# Designing a nanobody against IscA

The target is the Fe-S cluster assembly iron-binding protein IscA from Micrococcales.

Target sequence: MLEPTSVREALASVEPGKQVRVQAALVTEDDVPFLCDSVEDSDPEQCSDPKVEIVGAPIEELGLTERSGELTGEVDIVTTIDDQTATFVGLGSETTTREPP

Starting nanobody, numbered sequentially along the chain: QVKLEESGGGLVQAGGSLRLSCAASGSVSSIGVVGWFRQAPGKEREFVADIFRRRDLTYYADSVKGRFTIYRDNYKNTVYLQMNSLKPEDTAVYYCNAILRNDLGDYWGQGTQVTVSS

A model of the two together, with the target as the first chain:
Amino acid sequence: MLEPTSVREALASVEPGKQVRVQAALVTEDDVPFLCDSVEDSDPEQCSDPKVEIVGAPIEELGLTERSGELTGEVDIVTTIDDQTATFVGLGSETTTREPP
Amino acid sequence: QVKLEESGGGLVQAGGSLRLSCAASGSVSSIGVVGWFRQAPGKEREFVADIFRRRDLTYYADSVKGRFTIYRDNYKNTVYLQMNSLKPEDTAVYYCNAILRNDLGDYWGQGTQVTVSS
């Protein structure tokens, strides 16, 4: 089970093909989904930088809420990051606990 | 392990410029990102700018885009924040931050005061 990271941490450790688990906000901007660590207080809500576009995510299965024509919510997902684009791999764990005893 | 030392803060009139420096020592080859954050009295610390080791990708808070430039000197292990067109709203303690590629958690400098008078 991968340890969860922020978007900033994930971007700091990018390696080709490396899976990284990200707990972050997901916000669509003009129907393009982005991951970020914080959301600006705007209408519609927008990701604060650093942000990364995510592709291949099952948007309708992530429990997002529609507001002002855009989707928003918090996600826990596994991705690979290439350049400035994250590719969805799978759902993360519901637990963020330490290693088992 | 990384140690960060900030310098370059001071008092400047609105419209002026300052350049902050963040010198890194220790395990500098492990640094994945260096960034600047700032905190005004009674406010939460806020992101200002990042520079990532990979391809020198940079990101800026909206409030500083076009006025601040972050860049790295590859030979001095130093990251700079060039702050132009300073406003009184930029008054804060500026902190350098680094995250290592193989370590969760981050390293902080001691902070440097920037005061912009009107």

Every structure and binding outcome here is a computational prediction, and none comes from an experiment.

## The CDRs and the target's N-terminal helix

The first candidate is V33L/R54A, and of the two, the starting design and this variant, the better predicted binder is the starting design. There, V33 in CDR1 rests against A12 on the target's helix, and R54 in CDR2 lies against target V14 just beyond it. The variant cannot be placed reliably, so its contacts are unknown. Leucine may be too bulky so close to the helix, though neither mutation is isolated. The starting design remains the incumbent, the best so far, on which the next candidate is built.

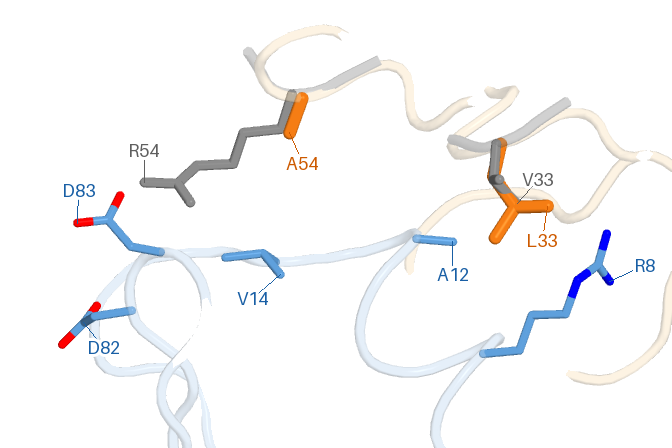
V33L/R54A near target R8, A12, V14, D82 and D83, with old side chains gray, new ones orange and target residues blue. Dashes in these pictures mark polar contacts in a single prediction; the text goes by what most predictions agree on, which may be fewer bonds.

Swapping in L57S/Y59V is predicted to leave the nanobody a weaker binder. In the incumbent's CDR2, L57 touches target Q84, while Y59 hydrogen-bonds to that glutamine and lies against target D49 and P50. No dependable pose emerges for the variant, but serine and valine are plausibly too short to reach these loops.

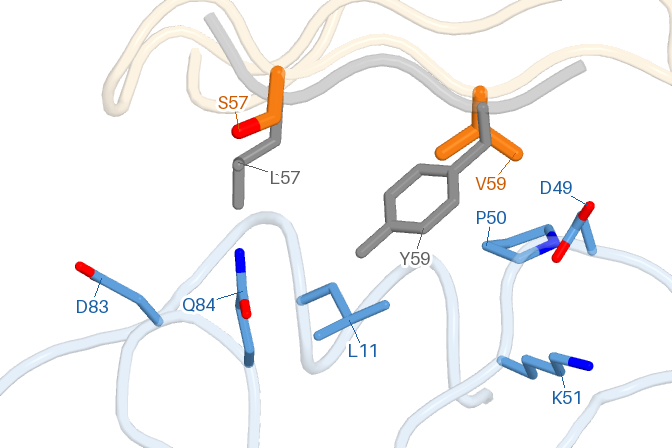
L57S/Y59V with target L11, D49, P50, K51, D83 and Q84.

With R55Y/R101F/G105L, the nanobody is expected to grip the target worse. R55 in CDR2 forms a salt bridge with target D83. In CDR3, R101 only grazes target A12 and S13, and G105 has no lasting contact. The variant's placement is uncertain, and the cost could lie in the lost charges or in new hydrophobic bulk reshaping CDR3.

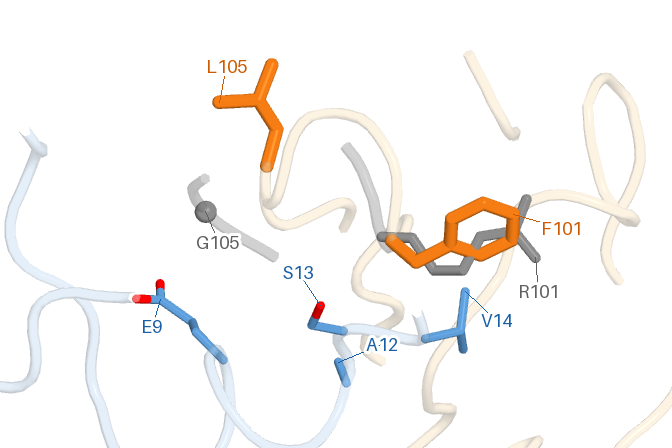
R101F and G105L with target E9, A12, S13 and V14.

Carrying G32E/F52Y/I99Y, the nanobody is modelled as a weaker binder than the incumbent. All three positions face the helix: G32 in CDR1 brushes target A12, F52 in CDR2 covers target L11 and A12, and I99 in CDR3 meets target R8, E9 and A12. Each mutation adds bulk around the same small alanine, so crowding is a reasonable guess, but there is no trustworthy pose to check it against.

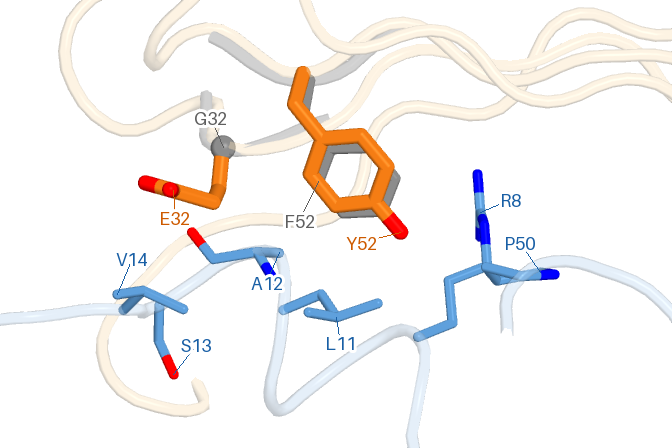
F52Y and G32E, laid onto the earlier design's pose, with target R8, L11, A12, S13, V14 and P50.

Taken on its own, N97W appears to disfavor binding in the prediction. N97, at the base of CDR3, hydrogen-bonds to target R8, which also pairs with binder D50 and rests against framework F37. The variant finds no convincing placement. Tryptophan lacks asparagine's acceptor oxygen and is much larger, so it probably removes a partner for the arginine and intrudes on its space.

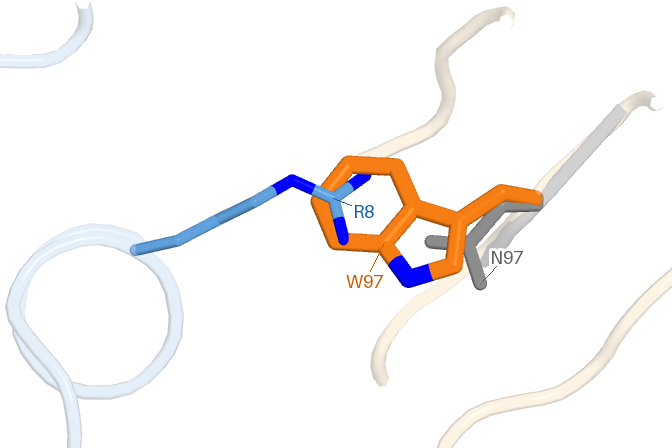
N97W, laid onto the earlier design's pose, beside target R8.

## CDR3 and CDR2 on either side of the helix

Between the incumbent and the L104Y variant, the better predicted binder is the variant. L104 in CDR3 touches target E3, whereas tyrosine lies along target T5, E9 and S13 and hydrogen-bonds to the serine. A broad ring with a polar tip seems well suited to this polar face of the helix. Elsewhere, binder R54 gains a salt bridge with target D82. L104Y is carried forward.

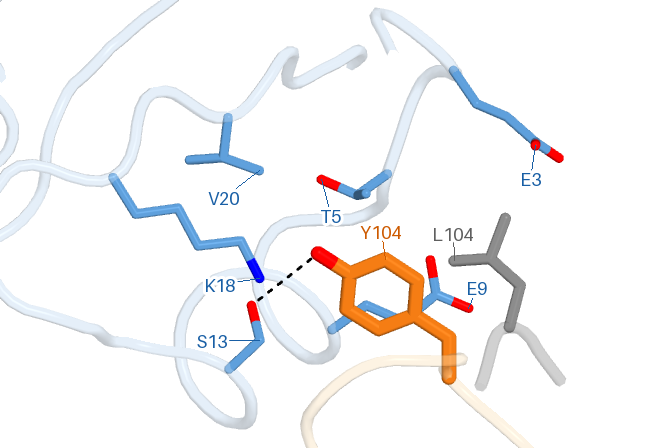
L104Y with target E3, T5, E9, S13, K18 and V20.

Swapping in L57W/I99L is predicted to make a stronger binder. Where L57 reaches only target Q84, tryptophan spreads over target L11, V14, D83 and Q84. Position 99, which in the incumbent touches target A12, shifts as leucine to target R8 and E9. Binder F52 also picks up target R8 and binder Y59 picks up target L11, while binder R54 loses a salt bridge with target D83. Covering the target's hydrophobic L11 and V14 with an indole is an attractive explanation, but the leucine may contribute too. Both mutations join the incumbent.

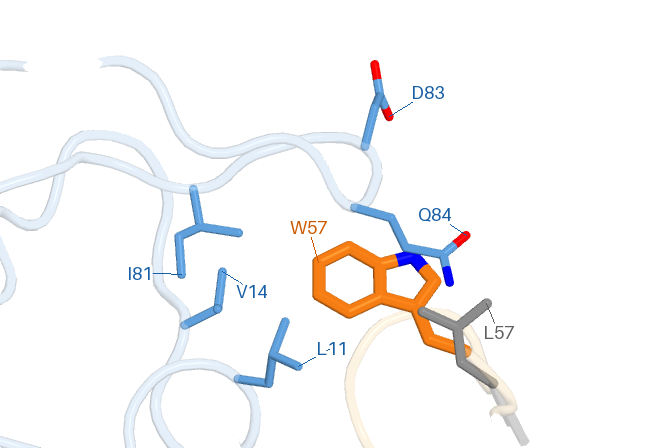
L57W with target L11, V14, I81, D83 and Q84.

With F52Y/G105A/D106E, the computed grip on the target is worse. Y52 keeps target L11 and A12 but gives up the phenylalanine's contacts with target R8 and P50. In CDR3, position 105 stays out of steady contact, while the longer E106 reaches a new salt bridge with target R8. Binder L99 gains target A12, and binder R101 gains a backbone hydrogen bond to target S13. However, W57 comes away from target L11 and V14, and Y59 loses its hydrogen bond to the backbone of target K51. The gains around CDR3 apparently fail to repay the losses around CDR2, and the incumbent stays.

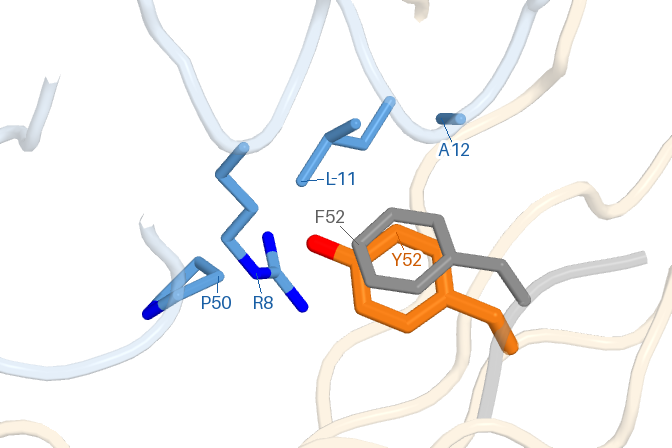
F52Y with target R8, L11, A12 and P50.

## Around target R8

Carrying V33A/D50V/L99P, the nanobody is predicted to be a far weaker binder than the incumbent. All three original residues touch target R8, with D50 in CDR2 supplying the salt bridge; V33 also meets target A12, and L99 target E9. The variant has no reliable pose. Valine cannot balance the arginine's charge, alanine offers less surface and proline may distort CDR3, so several causes are possible.

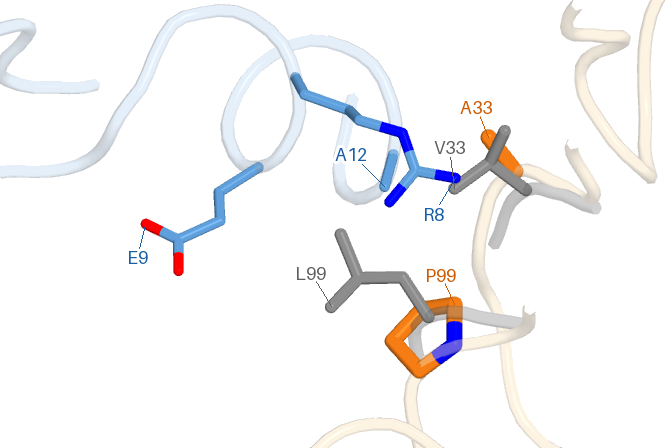
L99P and V33A, laid onto the earlier design's pose, with target R8, E9 and A12.

Taken as a set, D50S/R55N/R101P appears to disfavor modelled binding strongly. Neutral side chains replace those that pair with target R8 and D83, and proline enters CDR3 where R101 skims target A12 and S13. Again no clear complex emerges. Losing binder D50 is common to this candidate and the previous one, which suggests that its charge matters without proving it.

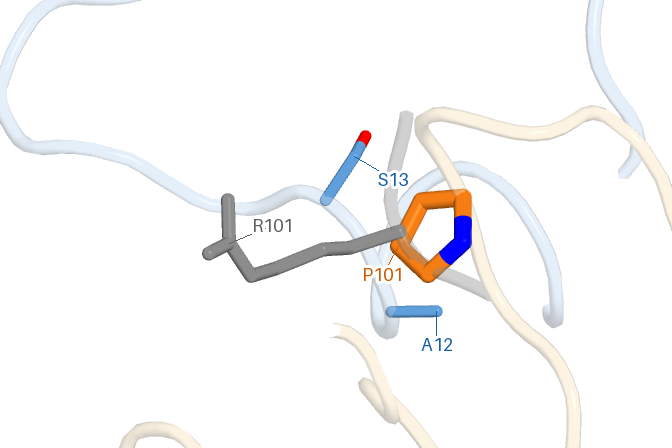
R101P, laid onto the earlier design's pose, with target A12 and S13.

## The tips of CDR2 and CDR3

Of the incumbent and the R54H/W57L/Y104E variant, the incumbent is expected to bind better. H54 still touches target V14 but loses the salt bridge with target D82, and L57 retreats to target Q84 alone. E104 holds none of the tyrosine's contacts, perhaps because target E9 repels it. Binder D103 now sits near that same glutamate, and binder F52 loses target R8. Binder L99 gains target A12 and binder N102 a backbone hydrogen bond to target S13, but these seem a poor exchange for the aromatic packing.

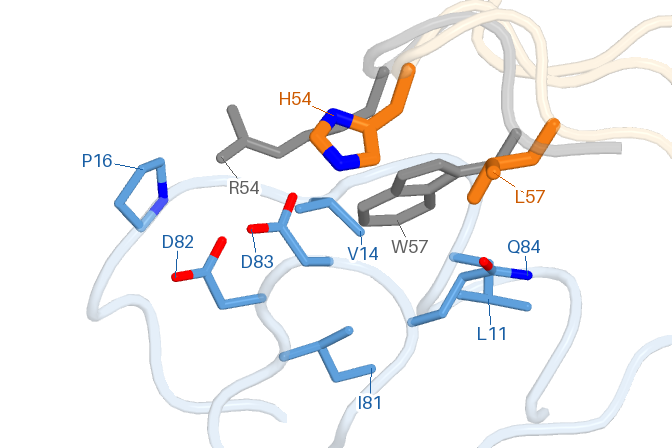
W57L and R54H with target L11, V14, P16, I81, D82, D83 and Q84.

Swapping in F52Y/R54A/G105A gives a stronger predicted binder. The contacts do not explain why. Y52 keeps target L11 and A12 while losing R8 and P50, A54 gives up target V14 and D82, and A105, like the glycine, makes no steady contact. F52Y and G105A also appeared in the losing candidate with D106E, so the difference lies in adding R54A, keeping D106, or both. Here W57 and Y59 retain their contacts. All three mutations are carried forward.

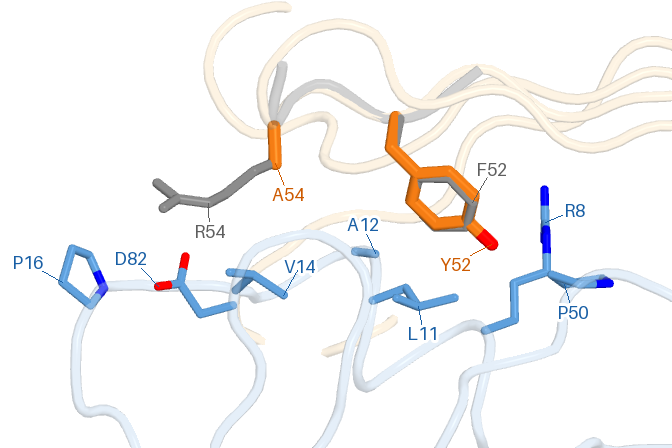
F52Y and R54A with target R8, L11, A12, V14, P16, P50 and D82.

With S29D/R55N/Y104F, the nanobody is modelled to grip the target about the same. Position 29 in CDR1 has no steady contact either way. N55 drops the salt bridge with target D83, and binder D50 loses its packing against target R8. F104 still lies on target T5, E9 and S13, without the hydrogen bond. Unless opposing effects cancel, the ring at 104 matters more than its hydroxyl, and the R55 salt bridge is dispensable. The incumbent is kept.

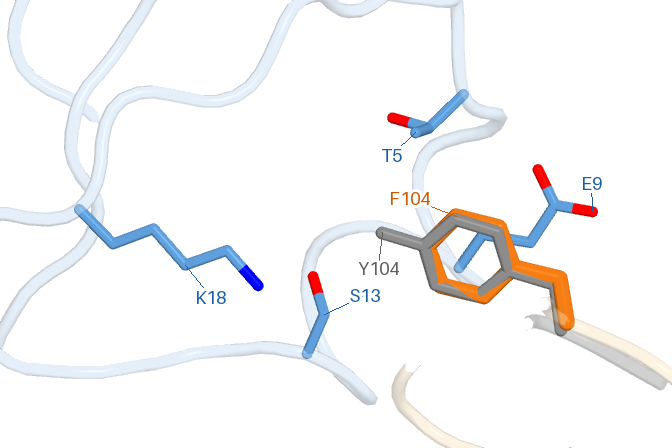
Y104F with target T5, E9, S13 and K18.

## The target's D49–K51 loop and the neighboring helix

Carrying D50G/Y59F/Y104S, the nanobody is expected to be a far weaker binder than the incumbent. Y59 lies against target L11, D49 and P50 and hydrogen-bonds to target Q84 and the K51 backbone, bonds that a phenylalanine side chain cannot make. Glycine removes the charge partner of target R8, and serine removes the ring along target T5, E9 and S13. The variant cannot be docked with confidence, and any of these losses could contribute.

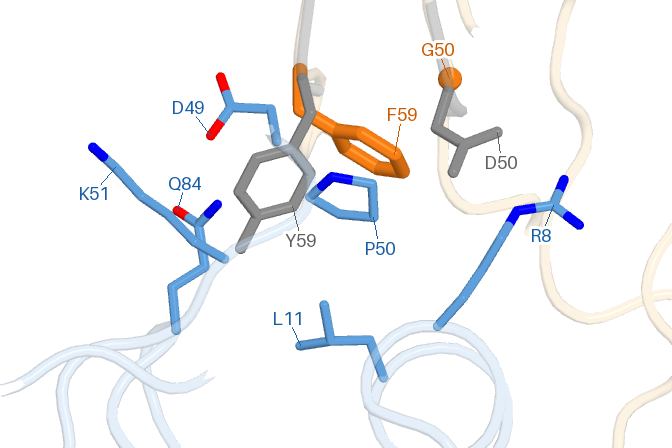
Y59F and D50G, laid onto the earlier design's pose, with target R8, L11, D49, P50, K51 and Q84.

Taken as a pair, Y52H/Y59H appears to disfavor predicted binding heavily. Both tyrosines touch target L11, with Y52 extending to target A12 and Y59 to the target's loops. There is no settled pose for the variant, but smaller, more polar imidazoles would presumably cover that leucine poorly.

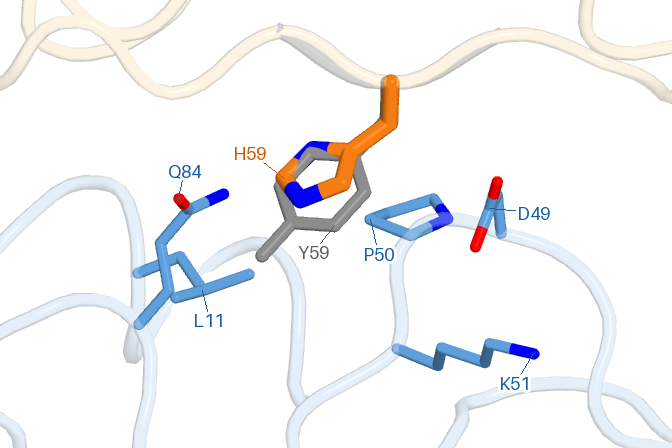
Y59H from the Y52H/Y59H candidate, laid onto the earlier design's pose, with target L11, D49, P50, K51 and Q84.

Between the incumbent and a variant with Y59H alone, the incumbent is by far the better predicted binder. This mutation is therefore enough to lose a reliable pose, even with Y52 intact. Histidine is aromatic and can hydrogen-bond, but it probably falls short of target Q84 and the K51 backbone, and offers less surface to target L11, D49 and P50.

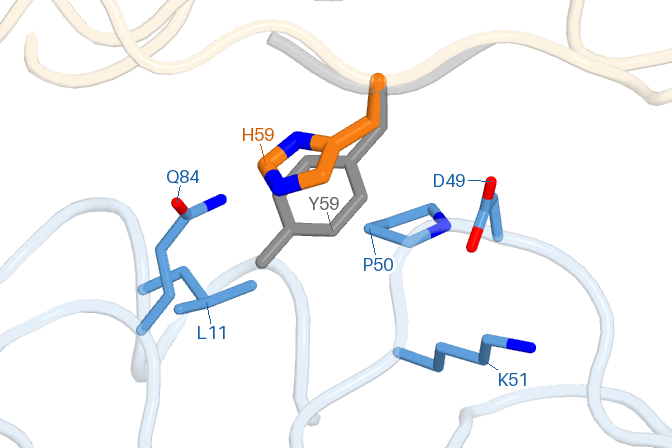
Y59H, laid onto the earlier design's pose, with target L11, D49, P50, K51 and Q84.

Swapping in G32N/V33T/L99Y is predicted to leave a far weaker binder. G32 grazes target A12, V33 rests on it, and L99 lies against target R8 and E9. The variant's placement is unresolved. Polar groups beside the alanine's methyl and a large ring against the helix could both hurt. The earlier candidate that enlarged position 32 and put tyrosine at 99 also lost, though neither separates those changes.

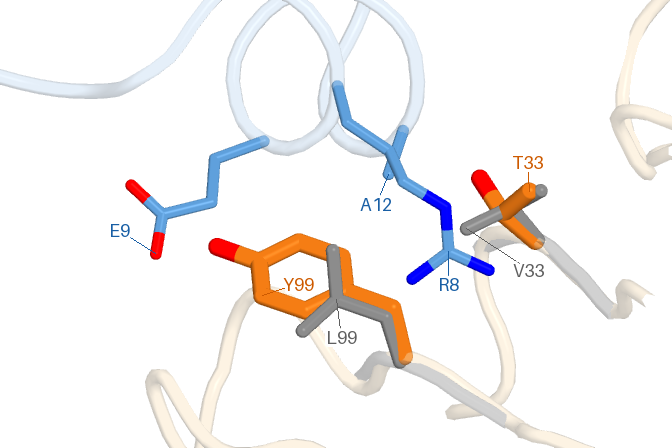
L99Y and V33T, laid onto the earlier design's pose, with target R8, E9 and A12.

## The whole interface

The best design overall carries F52Y/R54A/L57W/I99L/L104Y/G105A. It is predicted to bind far better than the starting nanobody, and its interface is modelled with confidence.

Final sequence: QVKLEESGGGLVQAGGSLRLSCAASGSVSSIGVVGWFRQAPGKEREFVADIYRARDWTYYADSVKGRFTIYRDNYKNTVYLQMNSLKPEDTAVYYCNALLRNDYADYWGQGTQVTVSS

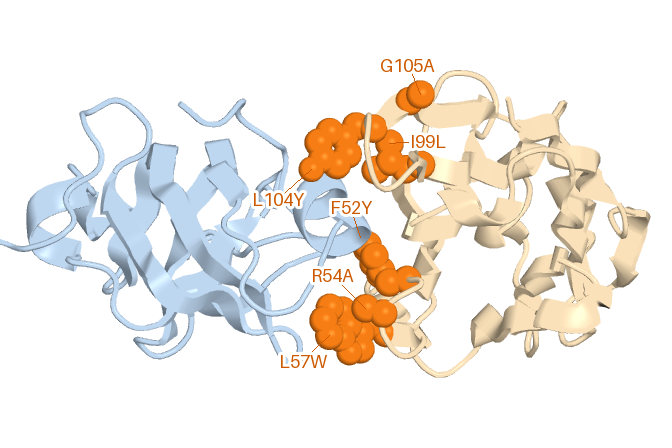
The final complex, with the target pale blue, the binder pale orange and side chains that differ from the start as orange spheres.

The predictions favor a binder that surrounds target R8, with an acid at 50, a small hydrogen-bond acceptor at 97, and nonpolar packing from F37 and L99. Against target L11 and A12, they favor keeping a compact valine at 33 and phenylalanine or tyrosine at 52.

Aromatic side chains carry much of the rest. Tyrosine at 59, spanning the target's helix and loops, and a ring at 104, lying along the helix, each have support from a single mutation. Tryptophan at 57, over target L11 and V14, is favored together with leucine at 99. Binder framework residues F47 and K65 also meet the target's D49 loop but are untested, while the arginines at binder 54 and 55 appear expendable.

The predictions argue directly against histidine at 59 and tryptophan at 97. From combined mutations only, they also argue against removing the acid at 50, giving up the rings at 57 or 104, and crowding the helix with larger side chains at 32, 33 or 99.